Student: The target is the chemotaxis protein CheW from Leeia, possibly just one domain of it: MAKRISLREFQERVSQRLQSATSGQAGLSRLGVRIGDQHCLLELTQVSEVVSVPPILEVPLTREWFRGVSNIRGTLYSVTDLSHFLFRTPTGSLPGNRLLLLQSRLIDNAALMVSQIIGLRQPNQLEAVSMAQDDSKPWLGEQFRDSQGVHWQMLHIDQLVRQPEFLQINRYQ

The starting minibinder is: MTFQTPDYYEVLVDVLKSEVERRFEEAKAEAERKGFRYIGDVQIGRDPDKDKALSLFLFRRKRR

This is the structural model for those sequences.
């Protein structure tokens, strides 16, 4: 694995491709990420940028899965710990953690923390393996298996950011 | 709700969307009186059924 491309350079390439894809030309590729222990697939066009996790300012009286806010190139973003939100397991402090900046057409100034960026996946690399879906969780899409036997869960970000649980971050007391 | 650290003045408001601008002006006046300058705001939560927004107004202590 002694390639010339650093992790940072890879992230820059993914971000650059996402920017070129905002015109709607890159609908076939999916972004593979790890959220906690779960491998997930995201629509590439729903993410505007992938960045390293910058300092995060905690916001009092918010839900435990809400990490706070961060200033990214002069714009303030909310930061949600996706592993904590989906699976109740906080994302650990690991160098591979990343923020996915979401397209503004889905939700303004929101970022999702993921545990690791795996890379781009094309449809022909994945075999659908589940026909049953839970209608009460529209943000959880189809499941797939890759050639190495890894199970992947499609995550529909556009559905996720519409959920009341996601949008209502006040801690009840 | 207002929270203050050595470097930051944070104002968290959960109000009707029609009231957010007024509450921002109030928070800005108080923050500036205390020596902080505006950096940004973000809507971090919402309740569309009640037309409410949870907003954070963020200010930073002026350097000397």
């Amino acid at each position: 694995m002694a390639k010339r491309i650093s992790l940072r350079e890879f992230q820059e390439r993914v971000s650059q491709r996402l920017q070129s894809a905002t015109s709607g030309q890159a609908g076939l590729s999916r972004l593979g990420v790890r959220i906690g222990d779960q491998h997930c697939l995201l629509e590439l066009t729903q993410v505007s940028e992938v960045v390293s996790v910058p300092p995060i300012l905690e916001v009092p009286l918010t839900r435990e899965w809400f990490r706070g806010v961060s200033n990214i190139r002069g714009t303030l973003y909310s930061v949600t710990d996706l592993s904590h939100f989906l699976f109740r397991t906080p994302t650990g402090s690991l160098p591979g953690n990343r923020l996915l900046l979401l397209q503004s057409r889905l939700i303004d100034n929101a970022a999702l923390m993921v545990s690791q960026i795996i890379g781009l996946r094309q449809p022909n690399q994945l075999e659908a393996v589940s026909m049953a879906q839970d209608d009460s969780k529209p943000w959880l899409g189809e499941q797939f298996r890759d050639s190495q036997g890894v199970h992947w869960q499609m995550l529909h970000i556009d559905q996720l950011v519409r959920q009341p649980e996601f949008l209502q971050i006040n801690r009840y007391q | 709700m207002t929270f203050q650290t050595p470097d930051y003045y944070e104002v968290l408001v959960d109000v009707l969307k029609s009231e957010v601008e007024r509450r921002f002006e109030e928070a800005k006046a108080e923050a500036e009186r205390k020596g902080f300058r505006y950096i940004g705001d973000v809507q971090i939560g919402r309740d569309p059924d009640k037309d409410k927004a949870l907003s954070l107004f963020l200010f930073r202590r002026k350097r000397r």

Where do they meet?

Tutor: Every structure and binding outcome here is computed, not measured. The binder lays its strands across a largely hydrophobic patch. Its M1, F3, Y8, E10 and L12 cover the target's L57 to L61 loop, while its V42, L56 and L58 meet target V69 and L76. Binder D14, I44, R46 and L54 reach the target's L167 to N170 stretch.

Student: Could E10M with L54F boost affinity?

Tutor: Yes, the predicted gain is large, and this becomes the current lead. On strand 2, M10 keeps the contact with target L57 and adds P60. On strand 4, F54 stays against target N170 but leaves I169. Removing a charge beside a nonpolar loop plausibly helps, though neither mutation is tested alone.

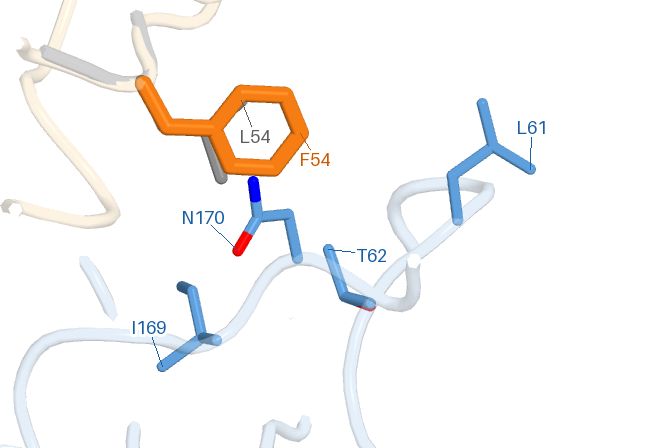
L54F is shown with the old side chain gray, the new one orange, and target L61, T62, I169 and N170 blue. These views use one predicted model apiece and draw its polar contacts as dashes; the text counts only contacts that most of the models share.

Student: Does D14E with P48M do anything to binding?

Tutor: Yes, it is predicted to weaken it. Binder D14 hydrogen-bonds to target N170 and Y172, whereas the longer E14 finds no stable partner. Loop residue 48 trades target L167 for a glancing touch on R162, and binder M1 and L12 lose contacts too. Aspartate's shorter reach may matter.

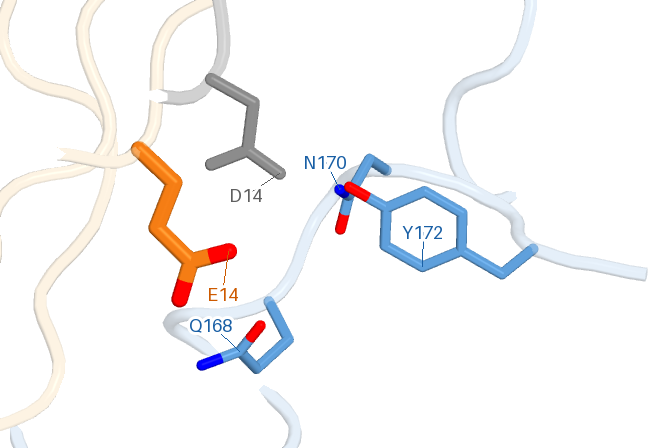
D14E is shown near target Q168, N170 and Y172.

Student: I39E with L58F would impair recognition. True?

Tutor: True, severely, in the prediction. Binder I39 only grazes target N71, while L58 rests on target L57 and L76. The variant cannot be placed reliably, so crowding by the larger ring is only a guess.

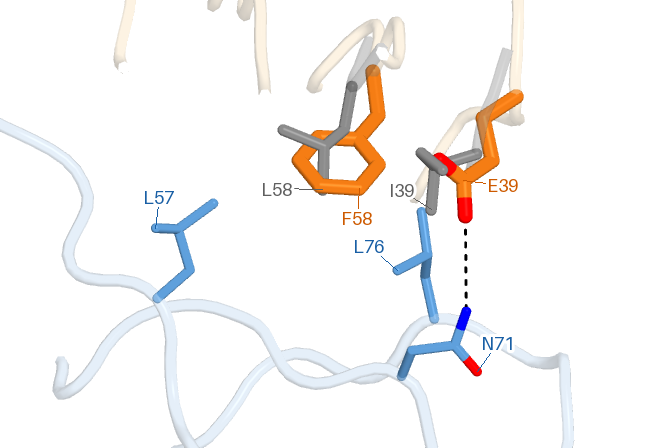
L58F and I39E are shown with target L57, N71 and L76.

Student: Is L12D with D14S worth pursuing?

Tutor: No, it is expected to bind far worse, with no dependable binding mode. In the current lead, L12 covers target V59 and P60, and D14 bonds to N170 and Y172. A charge against that nonpolar surface is probably costly, and serine may not replace those bonds.

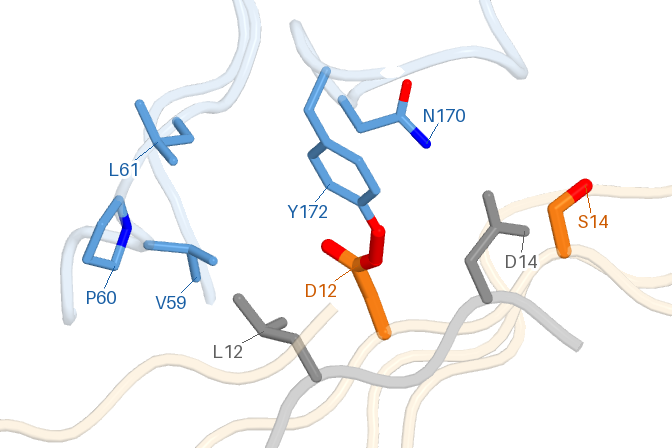
L12D and D14S are shown with target V59, P60, N170 and Y172.

Student: Could F3W strengthen binding?

Tutor: No, predicted binding drops sharply. On strand 1, F3 lies against target P60 and L61; W3 contacts V59 and P60 instead. The bulkier indole may be unable to sit as the phenyl ring does.

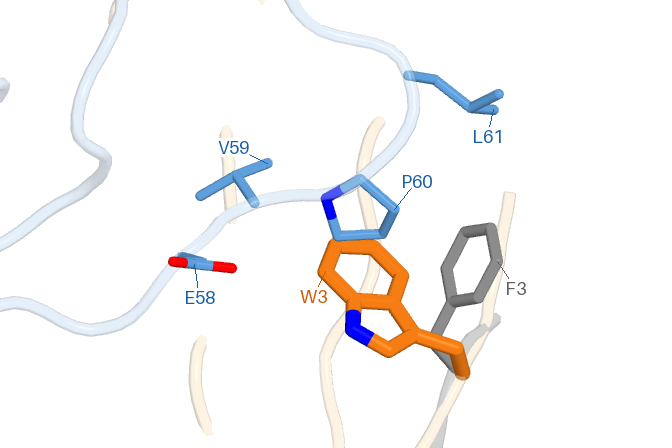
F3W is shown beside target V59, P60 and L61.

Student: Does V42I affect binding at all?

Tutor: Yes, it strengthens predicted binding and joins the current lead. On strand 3, V42 contacts only target L76, while I42 also reaches Y77, S78 and N109. Binder F54 picks up target I169 as well. The extra carbon seems to fill spare room while keeping the beta branching that suits strands.

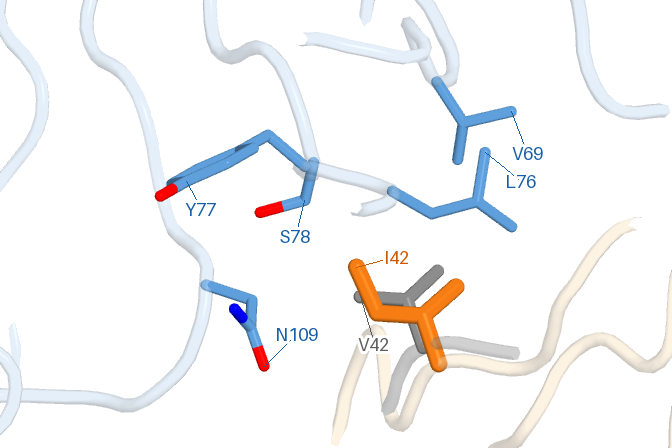
V42I is shown with target L76, Y77, S78 and N109.

Student: M1F would impair recognition. True?

Tutor: Not true; predicted recognition stays about level, and M1 remains. F1 keeps target L61 and adds Y172, but binder D14 loses its hydrogen bond to target N170. The changes may offset each other.

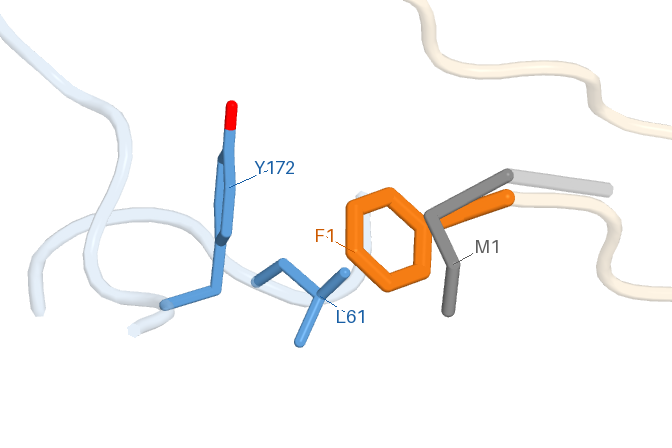
M1F is shown beside target L61 and Y172.

Student: Is the Y8R and I42L variant worth pursuing?

Tutor: No, modelled binding is much worse. Binder residue 8 still meets target L57, and residue 42 keeps the same partners, so the contacts don't explain the drop. Losing an aromatic face or beta branching could matter.

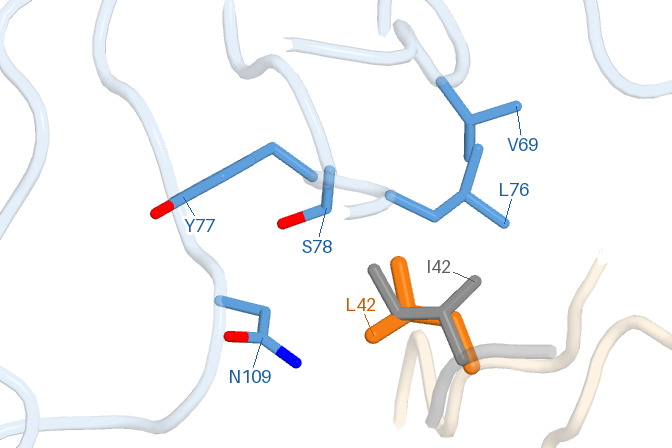
I42L is shown with target L76, Y77, S78 and N109.

Student: Could F54L with L56K raise affinity?

Tutor: No, predicted binding falls steeply, and no convincing complex emerges. Binder F54 normally lies on target I169 and N170, and L56 on V69. Lysine there might bury a charge, though this step also removes the ring at 54.

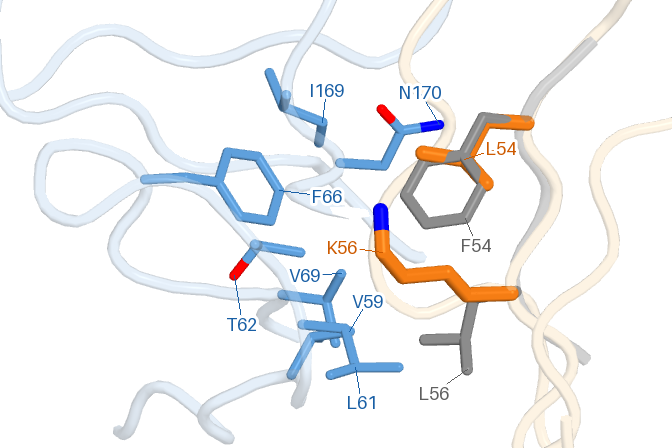
F54L and L56K are laid onto the earlier design's pose, near target V69, I169 and N170.

Student: Does M10I with G45V change anything?

Tutor: Yes, it greatly weakens computed binding. I10 contacts target L57 as M10 does, and V45, like the glycine, only brushes the target. However, binder R46 loses its backbone hydrogen bond to target L167, I44 leaves F66, and D14 releases N170. A side chain at 45 may displace strand 3.

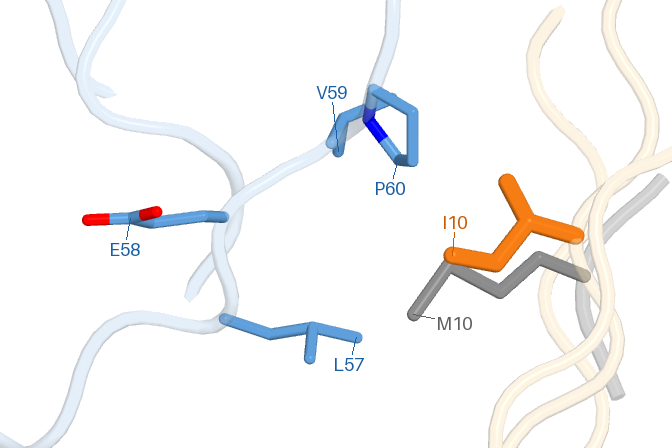
M10I is shown beside target L57, V59 and P60.

Student: D47Y with F54R would hurt recognition. True?

Tutor: True, the predicted loss is large, and the variant's placement is uncertain. Binder D47 merely skims target Q168, while F54 covers I169 and N170. Charged arginine may be a poor neighbor for I169, but the tyrosine could contribute.

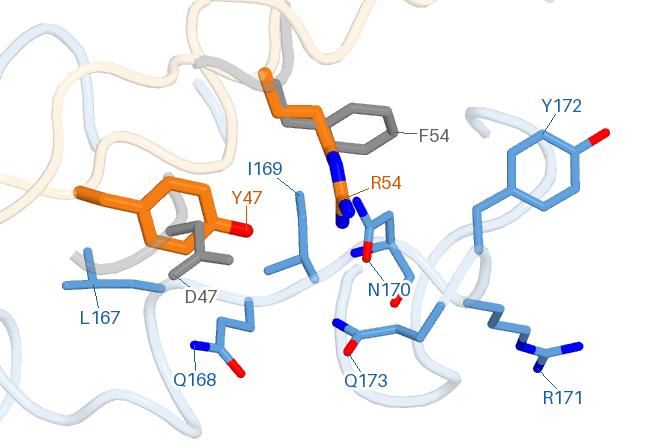
F54R and D47Y are laid onto the earlier design's pose, near target Q168, I169 and N170.

Student: Is R46W with F54L worth taking further?

Tutor: No, it is predicted to bind worse. W46 keeps the backbone bond to target L167 but not arginine's packing there, and L54 retains I169 and N170. Binder M1 loses target L61 and D14 its bond to N170, suggesting a wider shift.

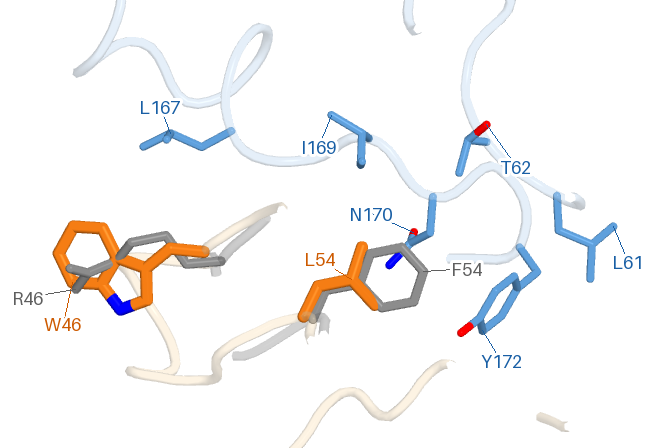
F54L and R46W are shown with target L167, I169 and N170.

Student: Could D51N improve binding?

Tutor: No, binding is expected to stay level, so D51 remains. Neither side chain at this strand 4 position makes lasting contact with the target, which may be why the charge matters little.

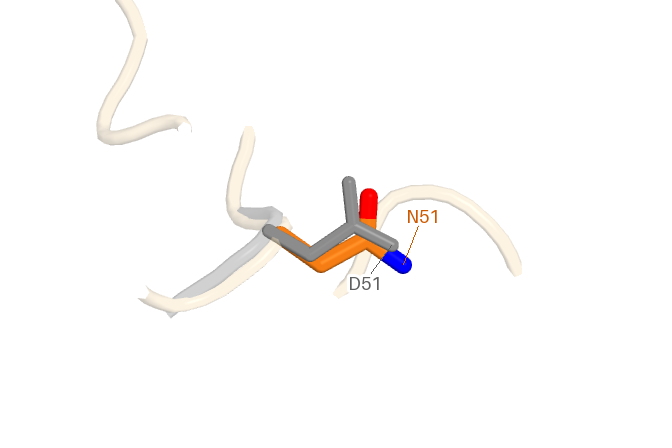
D51N is shown with no target residue close enough to draw.

Student: Does pairing D47N with D51N do anything?

Tutor: Not really; it is predicted to be neutral and isn't kept. Binder residue 47 grazes target Q168 either way, and 51 stays clear of the interface. Neither charge appears necessary.

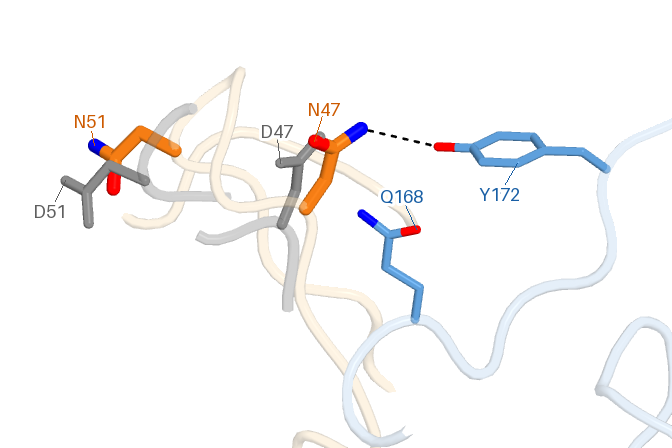
D47N and D51N are shown with target Q168 and Y172.

Student: M10P with F54H would impair recognition. True?

Tutor: True, predicted recognition suffers badly, with no trustworthy arrangement on the target. The current lead uses M10 against target L57 and F54 against I169 and N170. Proline lacks the backbone NH used in strand pairing, and histidine is more polar than phenylalanine, so either could be responsible.

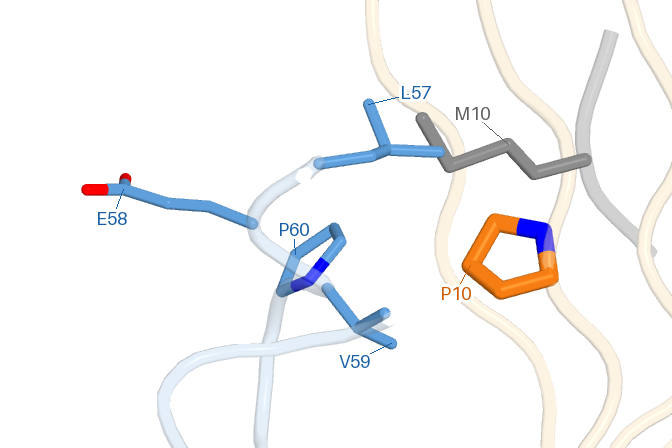
M10P is shown beside target L57, V59 and P60.

Student: Is M1F with G40V worth pursuing?

Tutor: No, it is expected to bind far worse, and it finds no reliable position. Binder M1 ordinarily rests on target L61, and G40 just skirts L76. Since M1F alone is neutral, G40V is the likely cause, perhaps because there is no room for a side chain.

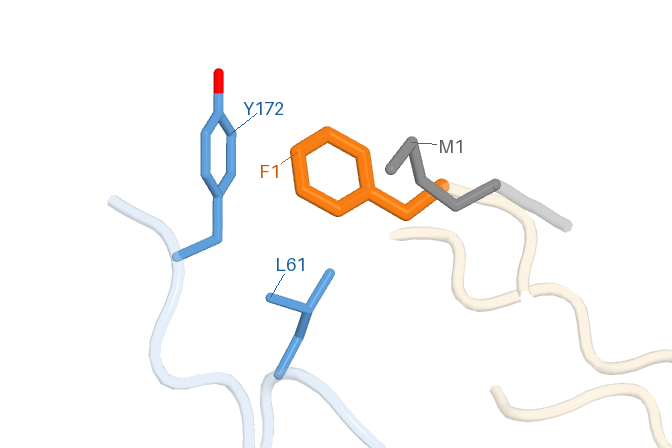
M1F is shown with target L61 and Y172.

Student: Could D41Y with I42V boost affinity?

Tutor: No, computed binding drops a long way. Binder residue 41 still hardly reaches target L76, while V42 keeps L76 and Y77 but gives up S78 and N109. Undoing the earlier isoleucine gain probably explains part of the loss, and D41Y may add to it.

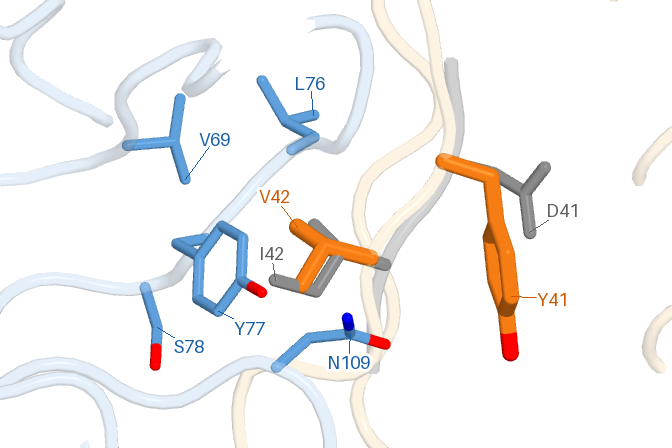
I42V and D41Y are shown with target L76, Y77, S78 and N109.

Student: Does R46Y with D47N do anything to binding?

Tutor: Yes, it strengthens predicted binding, and both enter the current lead. Y46 preserves the backbone bond to target L167 without arginine's packing, and N47 brushes Q168 as before. D47N is neutral alongside D51N, which hints at the tyrosine, but the contacts don't explain the gain.

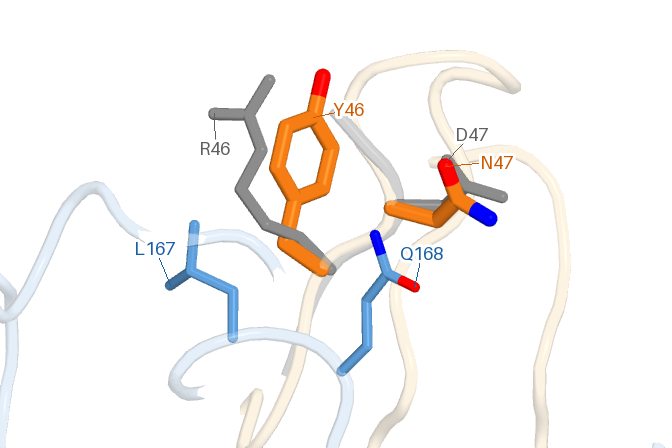
R46Y and D47N are shown beside target L167 and Q168.

Student: E26R with P48F would impair recognition. True?

Tutor: Not true; predicted recognition holds steady, and neither is kept. Residue 26, on the binder's helix, has no stable target partner in either form. P48 grazes target Q168, whereas F48 settles against L167, so added contact need not bring a gain.

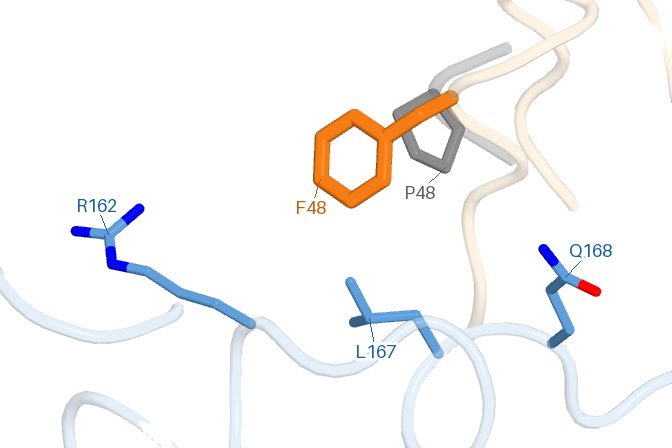
P48F is shown with target R162, L167 and Q168.

Student: Which design comes out best overall?

Tutor: The one carrying E10M, V42I, R46Y, D47N and L54F. It is predicted to bind far better than the start, with a confidently modelled interface: MTFQTPDYYMVLVDVLKSEVERRFEEAKAEAERKGFRYIGDIQIGYNPDKDKAFSLFLFRRKRR

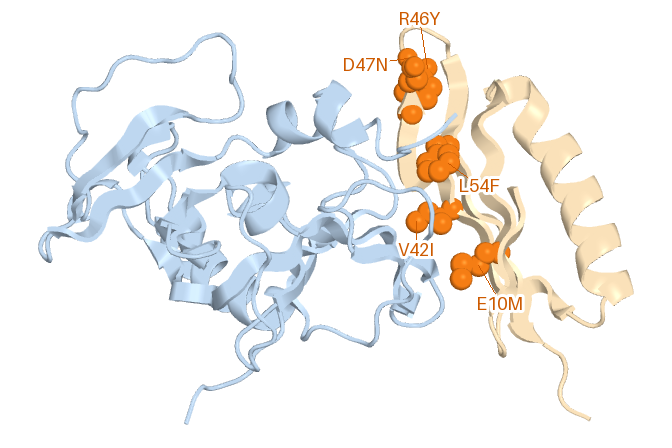
The final complex is shown with the target pale blue, the binder pale orange, and side chains that differ from the start as orange spheres.

Student: So what does this target want from a binder?

Tutor: The predictions favor a hydrophobic sheet face with closely fitted side chains. Binder F3, Y8, M10 and L12 cover the target's L57 to L61 loop, with phenylalanine preferred to tryptophan at 3, while position 1 accepts methionine or phenylalanine. Binder I42 suits target L76 to S78 better than valine does, and binder L56 and L58 supply aliphatic contact with target V69, L57 and L76. Binder I44 and F54 add nonpolar cover around target I169.

Hydrogen bonds complete the interface, from binder D14 to target N170 and from the backbone of binder Y46 to that of target L167. Peripheral binder positions 26, 47, 48 and 51 tolerate some change.

The predictions disfavor variants that put charges on the hydrophobic face, place proline in a strand, or replace G40 or G45 with valine. Most of those warnings come from paired mutations, so they are less certain than the preferences at 3 and 42.